The target is a phage protein from Enterobacterales, or possibly one domain of it. The binding site is a mostly helical surface where hydrophobic residues lie among acidic and basic side chains.

Target sequence: MTENEWLDGLRGLPDEAILKLHFSLQEKIKKHYKMRDKANNLNKAIEYCKQQIALSPLAISALKRNQAMYNDGEFFAPSHYGYKQYSVILKKKKDLDELDRIKKKMINEGWRIS

Starting binder, an 87-residue minibinder: MKYLSEEQVERIISIIKSFLERNPDKLDSSERELLELILEELEEAKKSRSRFSTRTVFAIFEVLKIFSDDDFNDKKYMKELKEILEN

In silico complex, binder last:
Amino acid sequence: MTENEWLDGLRGLPDEAILKLHFSLQEKIKKHYKMRDKANNLNKAIEYCKQQIALSPLAISALKRNQAMYNDGEFFAPSHYGYKQYSVILKKKKDLDELDRIKKKMINEGWRIS
Amino acid sequence: MKYLSEEQVERIISIIKSFLERNPDKLDSSERELLELILEELEEAKKSRSRFSTRTVFAIFEVLKIFSDDDFNDKKYMKELKEILEN
């Protein structure tokens, strides 16, 4: 199943489900990156980063429909953990082309840059 | 795109419930809550006969693979899913 097919299938789920998946992936990234020196944990953390990044268009849309994310009519964009963690990993690997690509994608989607 | 029969939805619900019961300590509360929410959506779809396509079910099973952290017997579950969707 391609990323686009996966996203298309997930459009049938409510915003609450999309956001629970988004934050679950964040927790899996944290768990596996913390243990990155052991077994296959670094590779799993990378895979979860990529999955959370793939989900990001549905996640940001769900957040934009949540009135709690607004202050005086302005969307208060949160940070995205998968983008942040994958950027750290790519910098360490010196994969600067992919780093530039995902940073542009993150900015274009409207996530907080911090 | 093909939509699910009531019988197909019931069998899919059974698989997800079995997944939830198999190793209760392997899922955190957030993951369990997501799967419970998906079950609620499937139960509602069973009543209304709408909302859930075969593509949505395949996407849900990719989520189960994520939550299993490679403990998911994806060959078994994907075969079972394909058999359900073909009938």

The binder meets the site through helix 2, helix 3 and the following loop. All structures and binding changes described here are computational predictions, not observations.

## Trial 1: E31M+L37F

With E31M+L37F, the binder's predicted hold on the target loosens. In helix 2, M31 gives up glutamate's packing on target S24 and salt bridge to K28, although binder D28 now pairs with that lysine. F37 keeps leucine's contacts with target E16 and A17 and adds P14. Either the lost charge or the bulkier ring could be responsible.

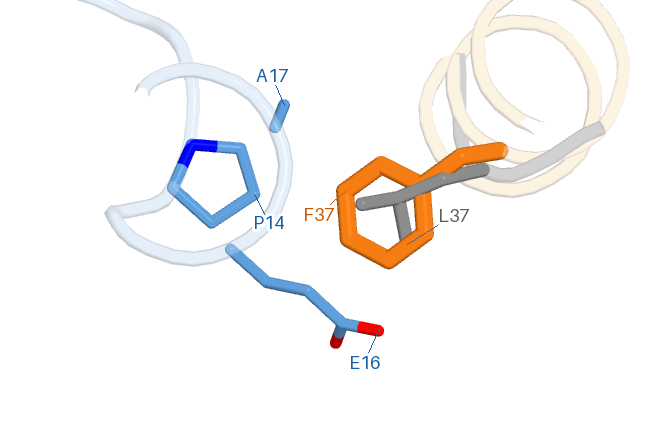
L37F near target P14, E16 and A17, with the old side chain gray, the new one orange and target residues blue. In every panel, a dashed line is a polar contact in that particular model; only those that persist from model to model count as bonds in the text.

## Trial 2: L34K+E62M

The L34K+E62M variant is predicted to bind far more loosely than the running best, and cannot be placed reliably on the target. Previously, L34 in helix 2 rests on target A17, K20 and L21, and E62 in helix 3 on W6. A charge in that largely nonpolar leucine contact could be costly, but this trial cannot separate the edits.

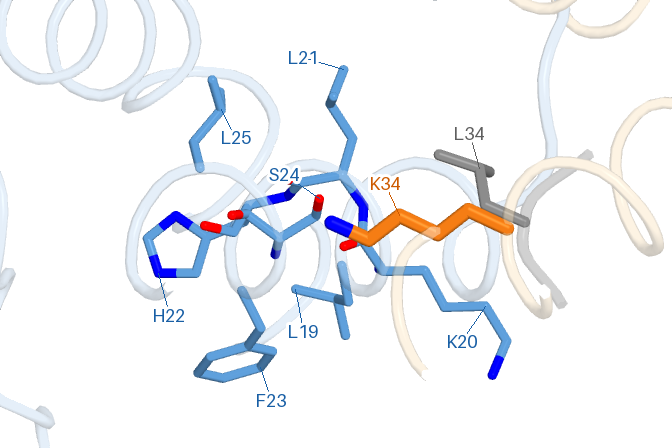
L34K laid onto the earlier pose, near target K20, L21 and S24.

## Trial 3: E62M

The predicted verdict on E62M alone is reduced binding. Methionine retains target W6 and reaches M1, but binder T56 loses its hold on target G9, and R55 leaves E5. Extra nonpolar contact apparently does not compensate. The milder decline suggests that L34K contributed to the previous result.

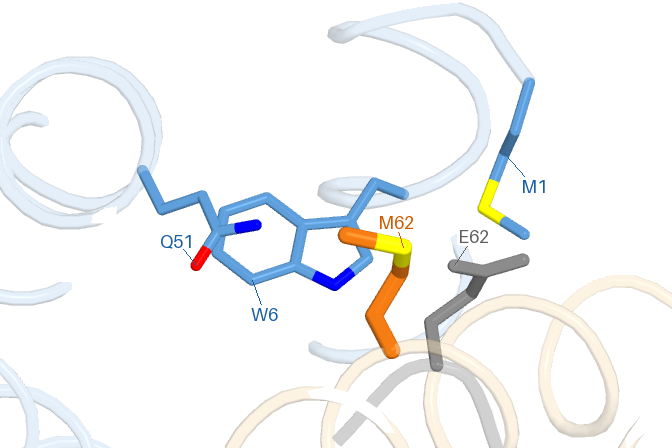
E62M near target M1, W6 and Q51.

## Trial 4: F67L

Should F67L be made, recognition of the target is expected to improve greatly. In helix 3, phenylalanine packs against target L21, whereas leucine only grazes S24 and K28. The contacts do not explain the gain, though a smaller side chain may let the helix seat more comfortably. F67L is carried into the running best.

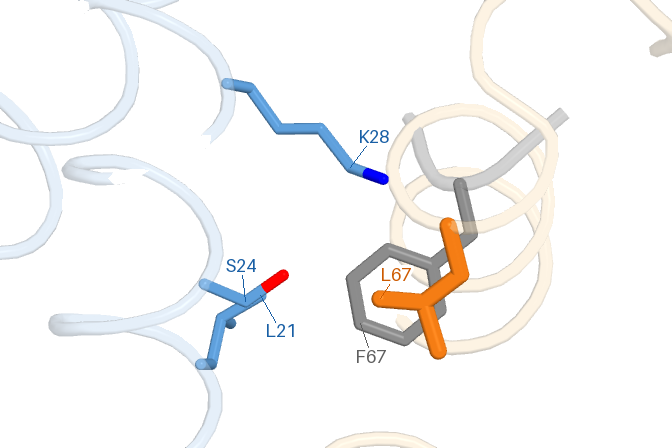
F67L near target L21, S24 and K28.

## Trial 5: L37P

The L37P variant is a far weaker predicted binder than the running best. Leucine now lies against target E16, A17 and K20, while proline merely brushes P14. Proline also lacks a backbone amide hydrogen, so it may distort helix 2.

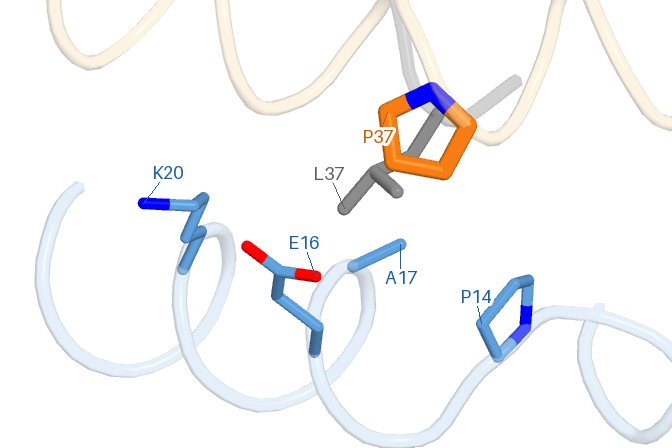
L37P near target P14, E16, A17 and K20.

## Trial 6: D69W

With D69W, the modelled hold on the target loosens sharply. The loop aspartate forms a salt bridge with target K31, hydrogen-bonds to H32 and Y48, and packs against K28 and H32. Tryptophan makes no lasting contact, suggesting that this basic, polar patch needs a compact carboxylate.

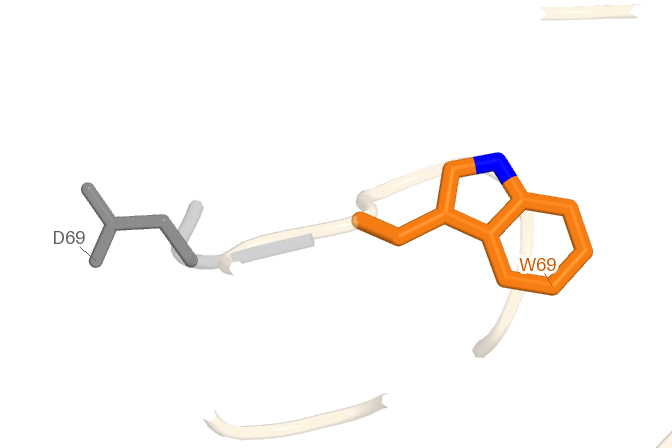
D69W with the old binder laid onto the new pose, and no target residue close enough to draw.

## Trial 7: L34W

L34W is predicted to bind the target more loosely than the running best. Tryptophan preserves the packing on target A17, K20 and L21 and adds a hydrogen bond to the A17 backbone. However, binder E31 loses its hydrogen bond to target S24, and E62 leaves W6, so the large ring may unsettle its surroundings.

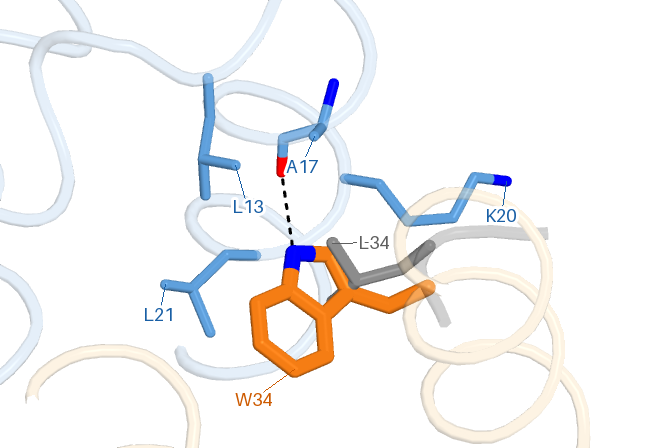
L34W near target L13, A17, K20 and L21.

## Trial 8: E33W+V63M

The computed verdict on E33W+V63M is greatly reduced binding. In helix 2, W33 packs on target E16 and K20, removing an unfavorable approach of like charges at E16 but also the salt bridge to K20. In helix 3, M63 contacts target L21 as valine does. The lost charge pair and crowding by methionine are both plausible causes.

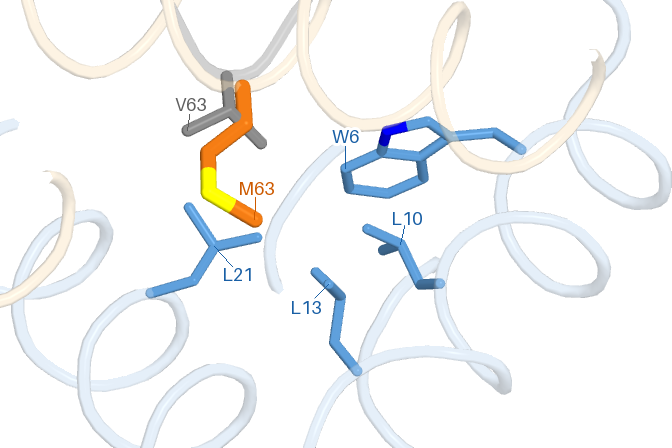
V63M near target W6, L10, L13 and L21.

## Trial 9: D70W

Should D70W be made, predicted recognition continues essentially unaltered, and the running best stands. The loop aspartate's salt bridge to target K44 disappears, and tryptophan finds no stable partner. That charge pair appears dispensable here, unlike the network of neighboring binder D69.

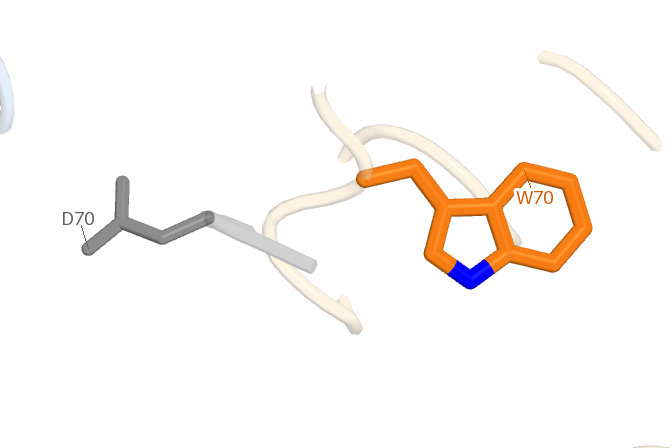
D70W with the old binder laid onto the new pose, and no target residue within drawing range.

## Trial 10: E41T+R55I

The E41T+R55I variant is about equal to the running best in predicted binding and is not retained. In helix 2, T41 keeps target L13 but loses P14. In helix 3, I55 trades the salt bridge to target D8 for packing on E5 and D8. Both positions may be tolerant, or the effects may cancel.

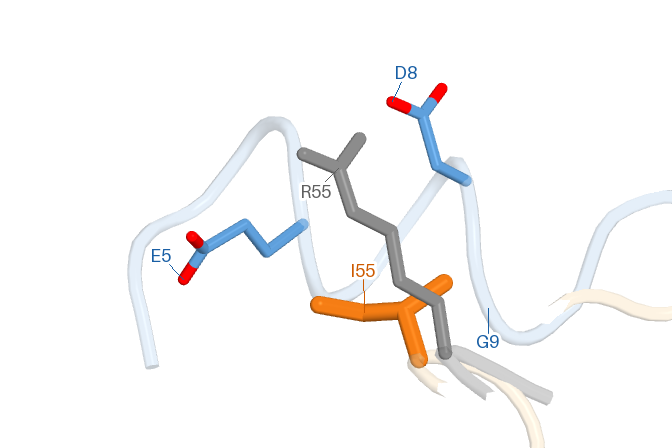
R55I near target E5, D8 and G9.

## Trial 11: A59Y+D70N

With A59Y+D70N, the predicted hold loosens greatly. Alanine in helix 3 fits against target W6, G9 and L10. Tyrosine loses W6, and binder T56 loses its hydrogen bond to the G9 backbone. N70 exchanges the target K44 salt bridge for a glancing contact with Y48. Since D70W was tolerated, crowding by Y59 is the likelier cause.

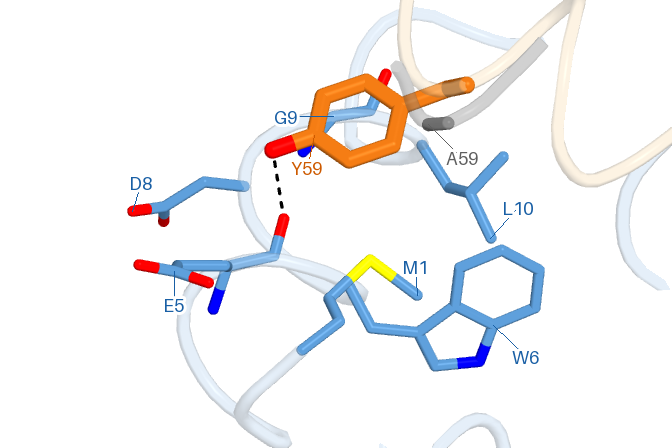
A59Y near target W6, G9 and L10.

## Trial 12: L67K

L67K is predicted to bind far more loosely than the running best. Leucine's light contact with target S24 and K28 gives way to a hydrogen bond from the binder backbone to Y48, and the pose shifts. Binder I66 also leaves target W6. A positive charge near target K28 may cause the displacement.

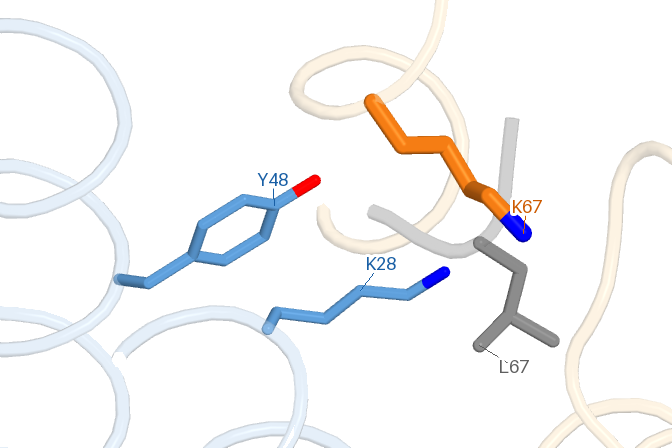
L67K near target K28 and Y48, with the old binder laid onto the new pose.

## Trial 13: I15V+E62Q

The predicted verdict on I15V+E62Q is improved binding. Position 15 in helix 1 makes no steady target contact with either side chain. Q62 keeps target W6 but loses glutamate's hydrogen bond to Q51, while binder D69 gains packing on Y48. These contacts give no clear explanation, and neither edit can be credited alone. Both join the running best.

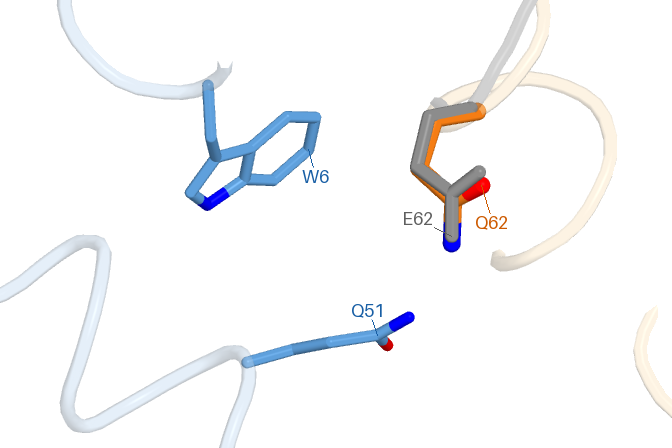
E62Q near target W6 and Q51.

## Trial 14: S30Y+I66A

Should S30Y+I66A be made, recognition is expected to deteriorate greatly. In helix 2, serine scarcely reaches target K20, whereas Y30 spreads over K20, F23, S24 and E27. In helix 3, A66 gives up isoleucine's packing on target W6, L25, Y48 and Q51, offering only a backbone hydrogen bond to Y48. Emptying that largely hydrophobic site plausibly dominates, though neither edit is isolated.

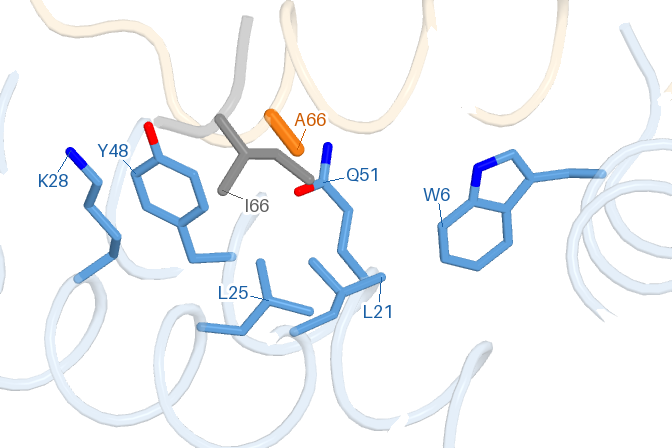
I66A near target W6, L25, Y48 and Q51.

## Trial 15: E31D+L37M

The E31D+L37M variant differs little from the running best in predicted binding and is not retained. D31 preserves the hydrogen bond to target S24 and the salt bridge to K28, and M37 preserves packing on E16, A17 and K20. Conserving the charge at one position and aliphatic character at the other seems sufficient.

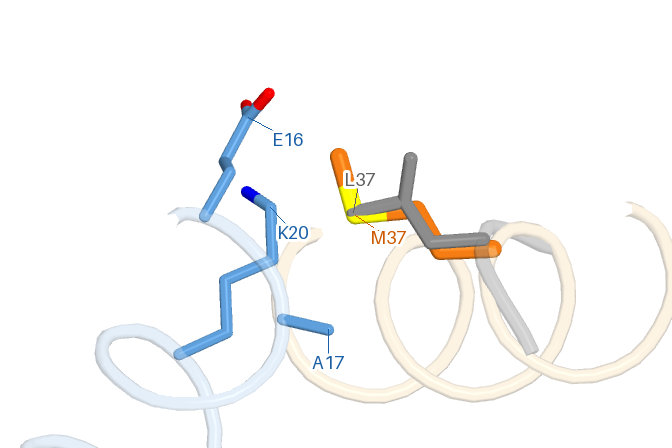
L37M near target E16, A17 and K20.

## Trial 16: S30E+I66M

With S30E+I66M, the computed hold loosens markedly. E30 gains a salt bridge to target K20. M66 keeps target Y48 but abandons W6, L25 and Q51 for S24 and K28. Isoleucine's branched shape may matter, although both trials at position 66 also alter position 30.

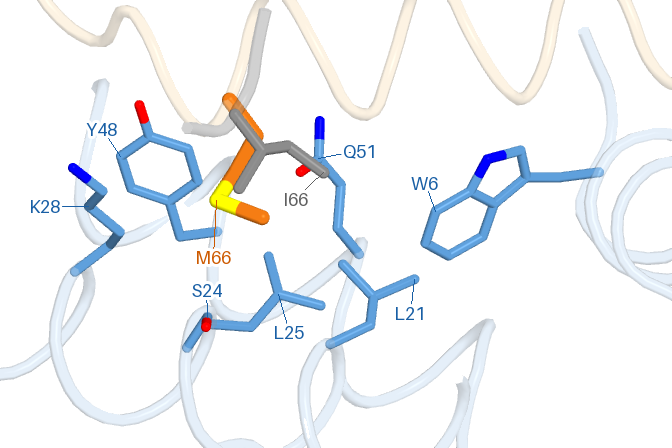
I66M near target W6, S24, L25, K28 and Y48.

## Trial 17: D74S

D74S is predicted to bind more loosely than the running best. Neither side chain at this helix 4 position holds a target contact. Elsewhere, binder T56 loses its hydrogen bond to target G9, and D69 its packing on K28 and Y48. The effect is presumably indirect, perhaps through the adjoining loop.

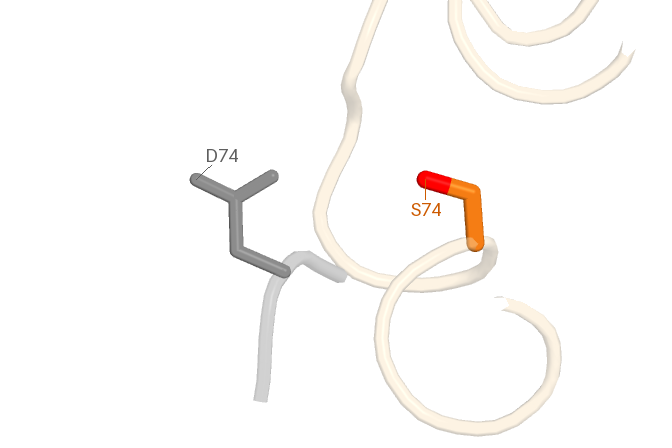
D74S with the old binder laid onto the new pose, and no target residue near enough to draw.

## Trial 18: L37Y

The predicted verdict on L37Y is greatly reduced binding. Tyrosine keeps target A17 and reaches P14 but loses E16 and K20, while binder I38 leaves target L13. Together with the phenylalanine, proline and methionine variants, this suggests that the position suits a flexible aliphatic side chain.

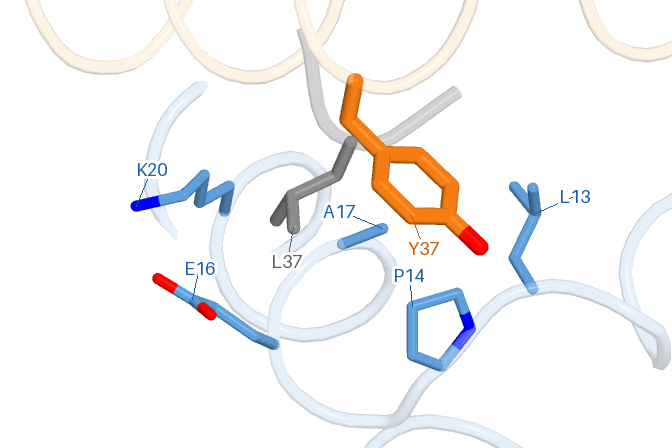
L37Y near target P14, E16, A17 and K20.

## What the predictions favor

The best design carries I15V+E62Q+F67L. It is predicted to bind far better than the start, with a confidently modelled interface.

Final sequence: MKYLSEEQVERIISVIKSFLERNPDKLDSSERELLELILEELEEAKKSRSRFSTRTVFAIFQVLKILSDDDFNDKKYMKELKEILEN

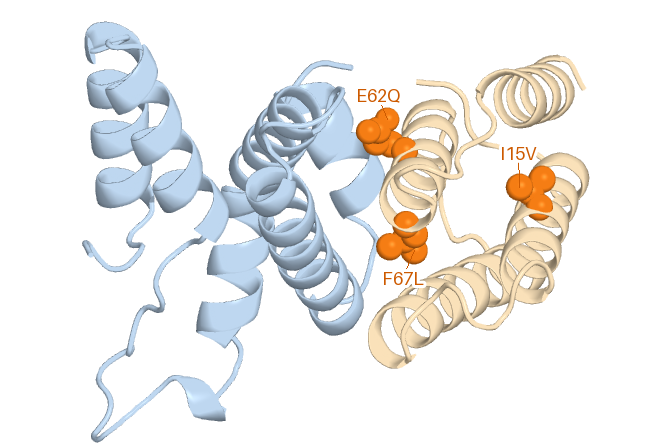
The final complex, with the target pale blue, the binder pale orange and side chains that differ from the start as orange spheres.

The predictions favor an aliphatic core of moderate size. Binder L34 and L37 cover target A17 and K20, with methionine apparently acceptable at 37. Less certainly, given the paired edits, they favor a small residue at 59 against target G9, valine at 63 against L21, and isoleucine at 66 between W6, L25 and Y48. Leucine at 67 provides the largest predicted gain, and glutamine at 62 is favored in combination with V15.

Around this core, the predictions favor acidic side chains facing the target's lysines. Binder D69, at target K31, H32 and Y48, has the clearest support, followed by an acid at 31 for K28 and glutamate at 33 for K20. Positions 41, 55 and 70 appear more permissive, while D74 is worth keeping despite lying off the interface.

The changes to avoid are aromatic rings at 34, 37, 67, 69 and probably 59, proline at 37, methionine at 62, and lysine at 67 and probably 34.